The site on 7,8-dihydroneopterin aldolase posed a problem of mixed chemistry. Leucine, isoleucine and phenylalanine side chains lay among arginines and glutamates, so a binder had to cover nonpolar surface while accommodating charges of both signs. All structures and binding effects described here were computed, and none was tested experimentally.

Target sequence: MRTAVRLKGLQLYAYHGLIAEERSLGQRFIFDVSCQLSEVCSHDDDQLQHSVGYDTLAEGISNISASEKFNTLEALAEAIARLLLFRHAAIESIDVSVTKHSPPMPFISEAASVEVSLGRAEMSRAS

Starting minibinder, 93 residues: DDYEERREEFEERYSEIAEELEEAAEEAEEFGNEELIEIATKLYLQLLILYREVKRYVEEQKGKGIDEEKVNKFLEKIKELMEKAEELLEEAQ

The binder's helix 2 initially ran across the target's I64, E68, F70, R82, L83, F86 and R87, while helix 3 also met target F86. Each trial was compared with the baseline, the best design up to that point.

In trial 1, the E59G variant was built from the starting design and was predicted to be the stronger binder. Neither the glutamate nor the glycine, on helix 2, kept a stable contact with the target, so the contacts did not explain the gain. E59G entered the baseline.

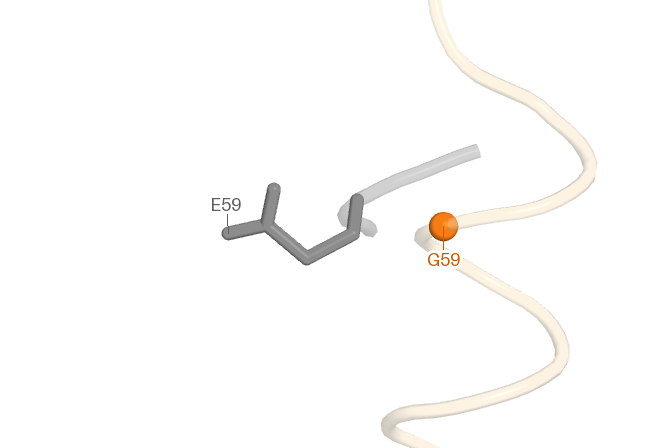
E59G, with the old side chain gray and the new one orange; target residues, blue in close-ups, were too distant to be drawn. Throughout, dashed lines are the polar contacts of just the one model drawn; the discussion ignores those that don't recur across predictions.

Trial 2 made L45A, and predicted affinity increased. The leucine on helix 2 had touched target N63, I64 and L83. Alanine kept only L83, but binder I49 gained a contact with target F70. The smaller side chain may have let the helix settle more comfortably. L45A was carried forward.

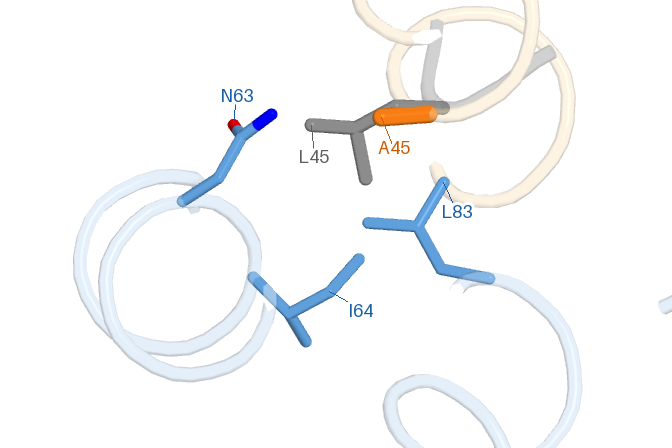
L45A with target N63, I64 and L83.

After Y51F in trial 3, the binder was expected to bind as before. The helix 2 tyrosine had only grazed target S127, and phenylalanine made no lasting contact, suggesting that the hydroxyl contributed little. The baseline was unchanged.

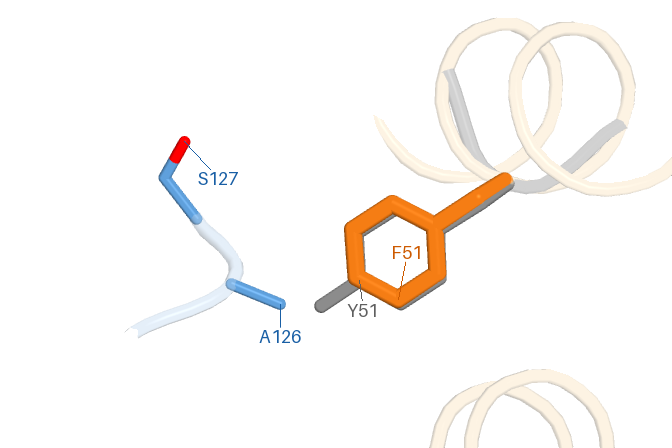
Y51F with target A126 and S127.

Trial 4 introduced R56Q, and the computed effect was unfavorable for binding. The helix 2 arginine had formed a salt bridge with target E68, whereas neutral glutamine merely brushed target N71. Binder I49 also lost target S67 and F70. The charge pair probably helped hold this stretch of helix against the target, and R56 was retained.

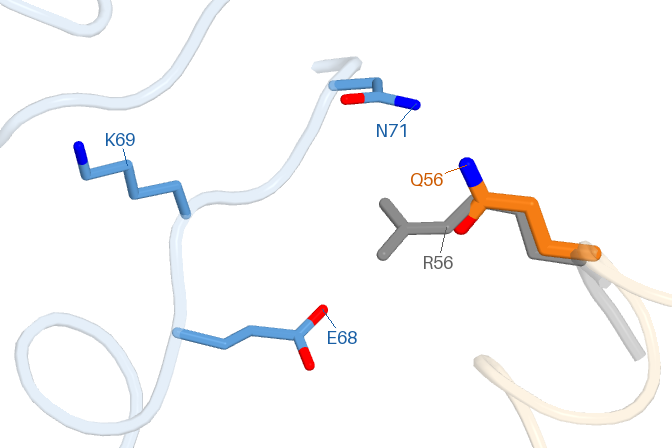
R56Q with target E68, K69 and N71.

As for Y44F in trial 5, the modeled binder ended up binding about as well as before. Tyrosine on helix 2 had rested against target F86, and phenylalanine reached target L83 and M123 as well. The wider contact brought no gain, but the ring appeared sufficient without its hydroxyl. The baseline kept Y44.

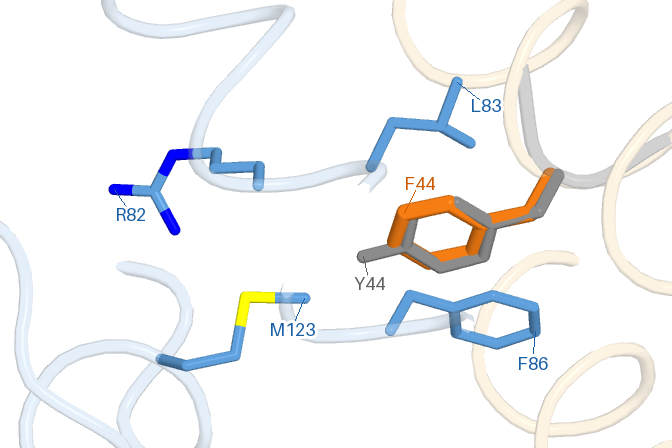
Y44F with target R82, L83, F86 and M123.

In trial 6, E30K+E86M+Q93D was built from the baseline and was predicted to be the weaker binder. On helix 3, binder M86 extended the glutamate's contact with target F86 to R82 and L83. The terminal residue traded a faint touch on target A89 for a salt bridge with target R87, while binder position 30, on helix 1, stayed clear of the target. These contacts looked attractive, but belonged to a different binding pose. No single mutation could be blamed, and none was kept.

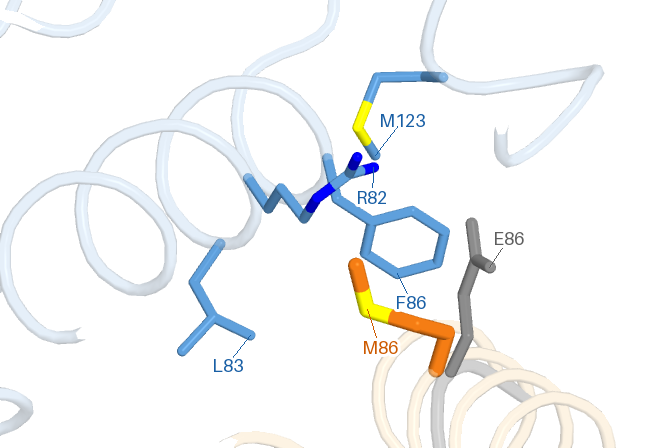
E86M with target R82, L83, F86 and M123, the old binder laid onto the new pose.

Trial 7 made L89A, and predicted affinity fell sharply. Alanine on helix 3 still touched target F86, as leucine had. Elsewhere, binder E34 gained a salt bridge with target R87 and binder T41 reached target F86, while binder I49 lost target F70. A methyl group probably covered the F86 ring too poorly for the new contacts to compensate. The mutation was dropped.

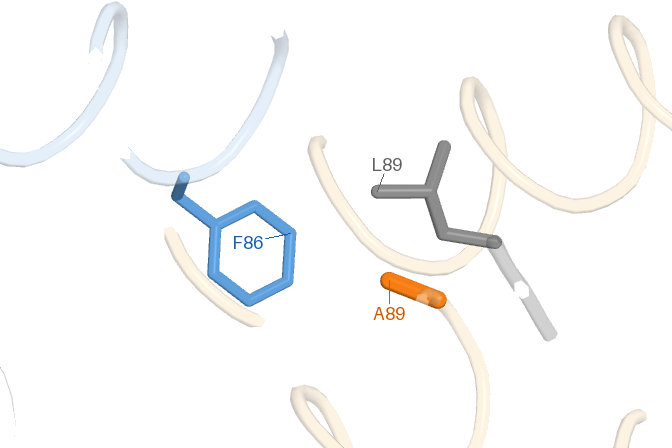
L89A with target F86.

After T41Q+Y44N+R52V in trial 8, the binder was expected to bind far more loosely. These helix 2 positions had spanned the site: T41 against target L83 and R87, Y44 against target F86, and R52 against target F70 and in a salt bridge with E68. The variant could not be placed reliably on the target. Losing a ring and a charge together was a plausible cause, though the mutations could not be separated. The baseline stood.

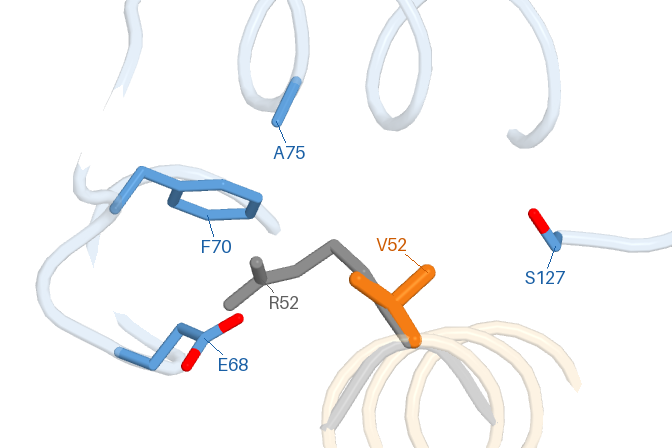
R52V with target E68, F70, A75 and S127, the variant laid onto the earlier design's pose.

Trial 9 introduced L48Y, with an unfavorable predicted effect on binding. Leucine in the middle of helix 2 had lain against target R82, and tyrosine added A79 and L83. Binder Y44 also gained target L83, but binder T41 lost it, and binder I49 lost target S67. The bulky ring may have made its contacts at its neighbors' expense. L48 stayed.

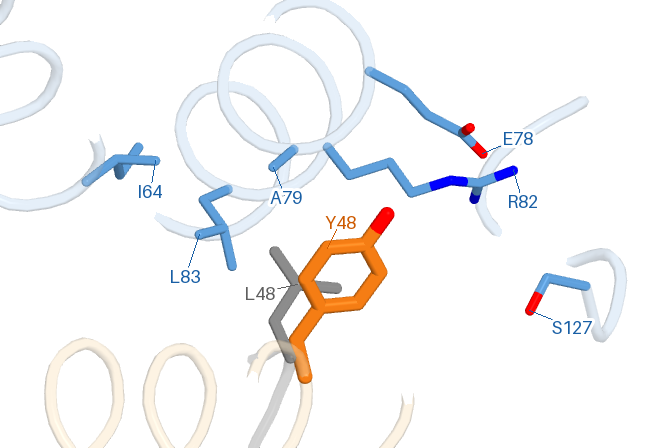
L48Y with target I64, E78, A79, R82, L83 and S127.

As for E34D in trial 10, the binder ended up with about the same predicted affinity. Neither acid held a persistent target contact from this helix 2 position, and shortening the side chain preserved its charge. The mutation was not adopted.

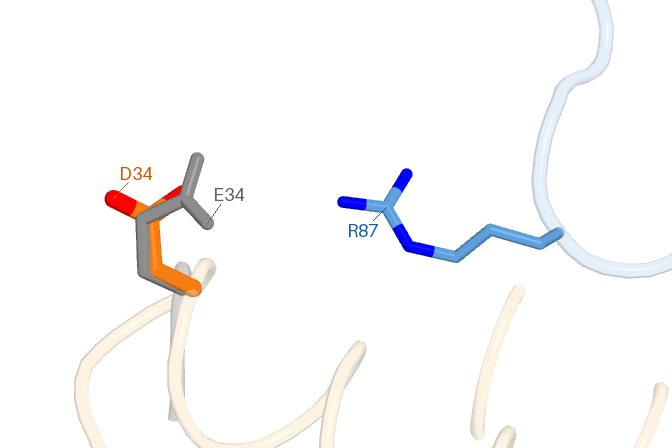
E34D with target R87.

In trial 11, the Y44F+A45P+R56K variant was predicted to be much the weaker binder. It had no dependable pose, leaving unknown what became of the contacts with target F86, L83 and E68, respectively. Y44F alone had been tolerated, and lysine preserved a positive charge. Proline, which lacks the backbone hydrogen that a helix needs, was the likeliest cause, although it was not isolated. All were discarded.

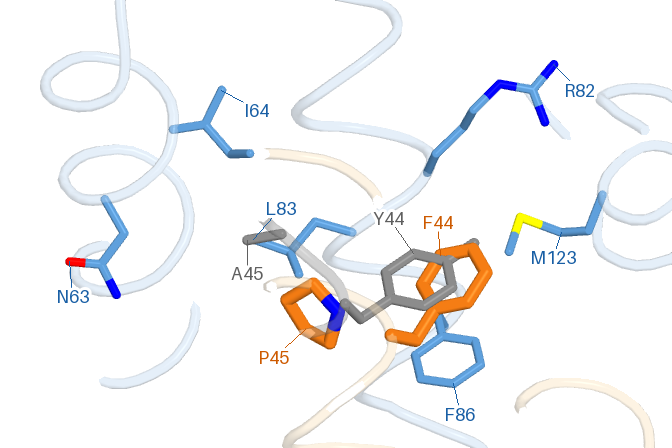
Y44F+A45P with target N63, I64, R82, L83, F86 and M123.

Trial 12 made E53R+F74L+L89R, and predicted affinity increased. On helix 2, E53 had sat near the like charge of target E68. Arginine instead lay against E68, formed a salt bridge with it and hydrogen-bonded to the backbone of target S67. On helix 3, binder R89 preserved leucine's contact with target F86 and added hydrogen bonds to the backbone of target F86 and R87. Unlike alanine, it offered a long stem to cover the ring. Binder position 74 remained outside the interface, and binder Y44 gained target L83. Both arginines were plausible contributors, but neither was tested alone. All three mutations joined the baseline.

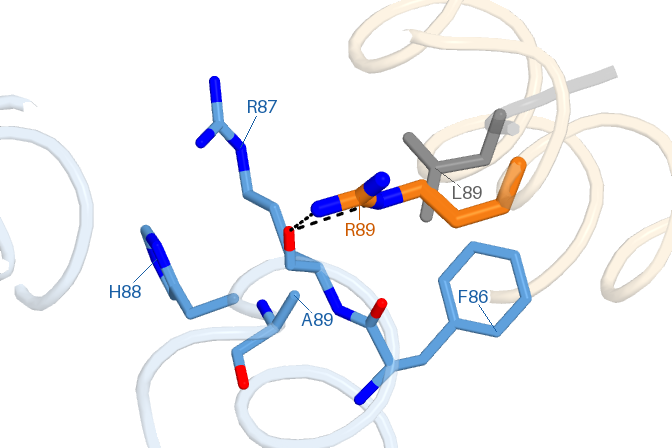
L89R with target F86, R87, H88 and A89.

After A40T+I49L+K79I in trial 13, the binder was expected to bind much more loosely. On helix 2, T40 still met target F86, while L49 kept target E68 and F70 but lost S67. Binder position 79, on helix 3, gave up slight contacts with target A126 and S127. The pose shifted, bringing binder L21, E22 and A25 onto target F86. Binder R53 lost its hydrogen bond to S67 and its packing against E68, which may have outweighed binder R56 moving away from the like charge of target R23. The responsible mutation was unclear, and none was kept.

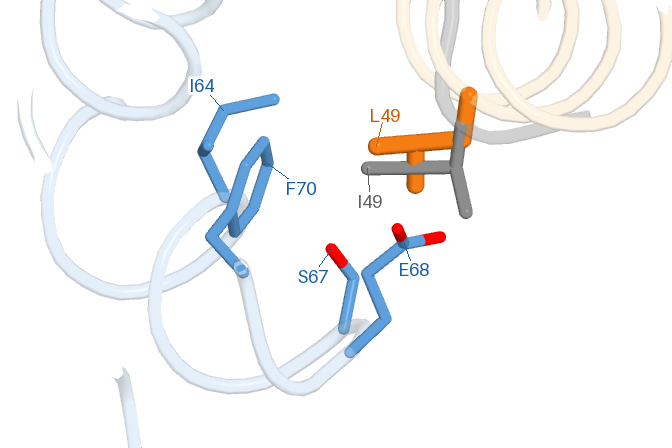
I49L with target I64, S67, E68 and F70.

Trial 14 introduced A40R+A45V+R52P, and the computed effect was strongly unfavorable. Binder A40 had touched target F86, A45 had touched target L83, and R52 had lain along target F70 and A75. No trustworthy pose emerged for the variant. Larger residues may have crowded the alanine sites, and proline may have distorted helix 2, but these effects were confounded. The baseline remained.

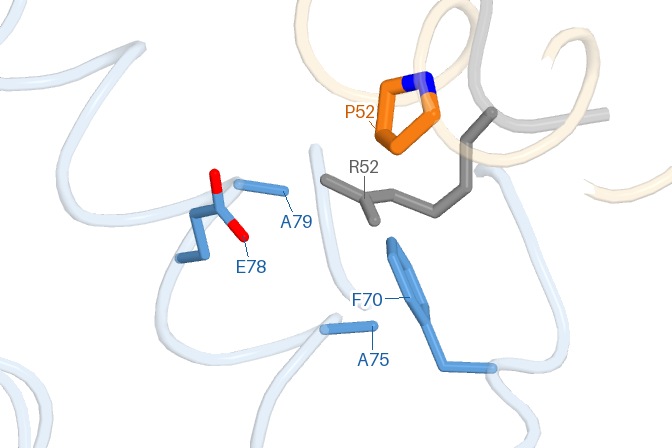
R52P with target F70, A75, E78 and A79, the variant laid onto the earlier design's pose.

As for Y44E in trial 15, the modeled binder ended up binding far worse. Tyrosine had covered target L83 and F86, whereas the glutamate variant found no convincing placement. Since phenylalanine had been tolerated, the likely problem was replacing a ring with a charge that is costly to bury against nonpolar residues. Y44 was retained.

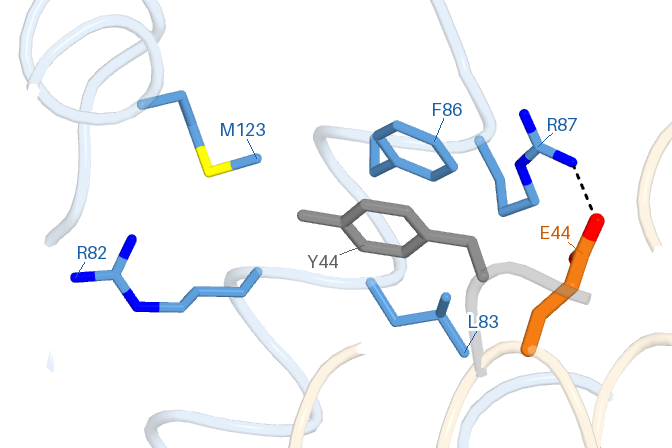
Y44E with target R82, L83, F86, R87 and M123.

In trial 16, L48T was built from the baseline and was predicted to be a far weaker binder. Leucine had by then been in contact with target R82 and L83. Threonine only skimmed target A79, and binder A45 lost target L83 too. With tyrosine also unfavorable, the position seemed to need a medium-sized nonpolar side chain. L48 was kept.

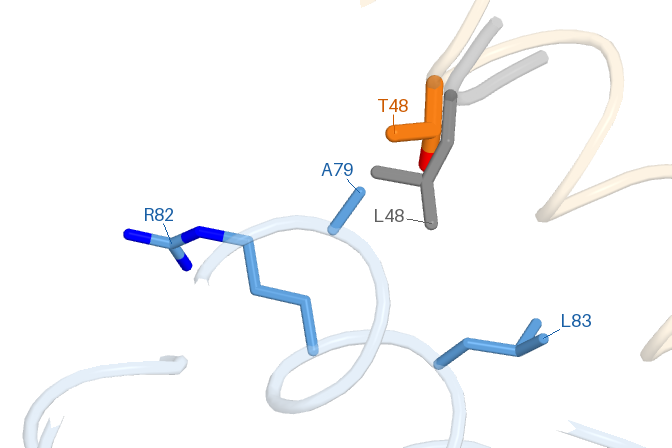
L48T with target A79, R82 and L83.

Trial 17 made E76Q+E83D+E86M on helix 3, and predicted affinity roughly matched the baseline. Binder positions 76 and 83 had been free of the target. Q76 now grazed target A126 and S127, while D83 met target R125 and A126 and hydrogen-bonded to the A126 backbone. Binder M86 touched target F86 as glutamate had. Binder Y44 gained target R82, but binder R53 lost its hydrogen bond to target S67. Gains and losses may have canceled, and the set was not adopted.

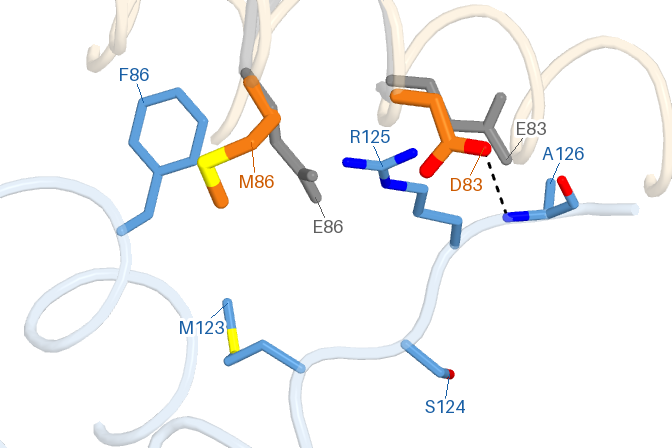
E83D+E86M with target F86, M123, S124, R125 and A126.

After E38L+A40L+R53G in trial 18, the binder was expected to bind more loosely. The new leucines on helix 2 repeated their predecessors' contacts, L38 faintly with target R87 and L40 with target F86. Glycine gave up all of arginine's interactions with target S67 and E68. Binder Y44 also lost target L83, and binder I49 lost target F70. Removing R53 was the most plausible cause, though it was not isolated. The mutations were set aside.

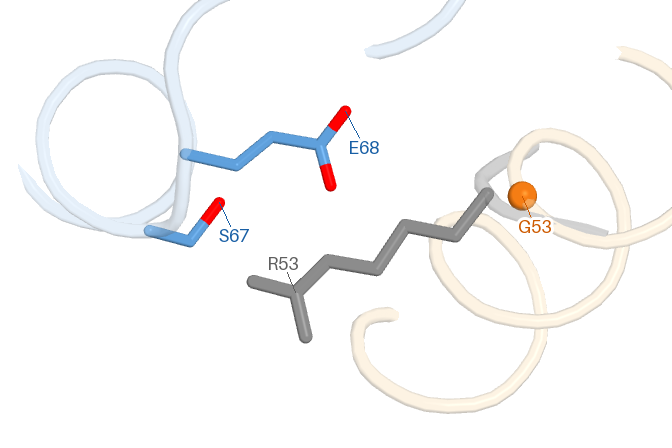
R53G with target S67 and E68.

The best design was that of trial 12, carrying L45A+E53R+E59G+F74L+L89R. It was predicted to bind far better than the start, with a confidently modeled interface.

Final sequence: DDYEERREEFEERYSEIAEELEEAAEEAEEFGNEELIEIATKLYAQLLILYRRVKRYVGEQKGKGIDEEKVNKLLEKIKELMEKAEELREEAQ

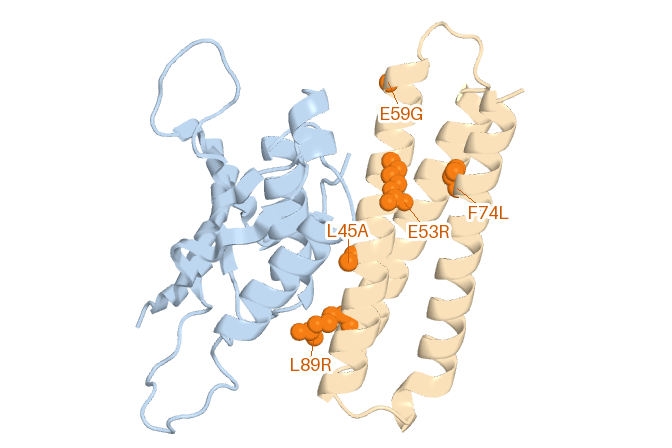
The final complex, with the target pale blue, the binder pale orange and the side chains that differ from the start as orange spheres.

The predictions favored a closely fitted nonpolar center on helix 2, against target R82, L83 and F86. That meant an aromatic ring at binder position 44, alanine rather than leucine at 45, and leucine at 48, with binder I37, A40 and T41 continuing the surface toward target R87. On helix 3, binder A85 and E86 flanked target F86, and position 89 appeared to need a long side chain. Arginine there could both cover the ring and reach the target backbone.

Around target S67, E68 and F70, the predictions favored binder I49 beside a group of arginines: R52 along target F70, and R53 and R56 paired with target E68. The support was most direct for R56, since the other two changed only in combinations.

The changes to avoid were a negative charge at binder position 44, a bulky or small polar residue at 48, truncation at 89, loss of the charge at 56 and, less certainly, proline within helix 2. Extra contacts alone did not reliably improve predicted binding, particularly when the pose moved or existing contacts were lost.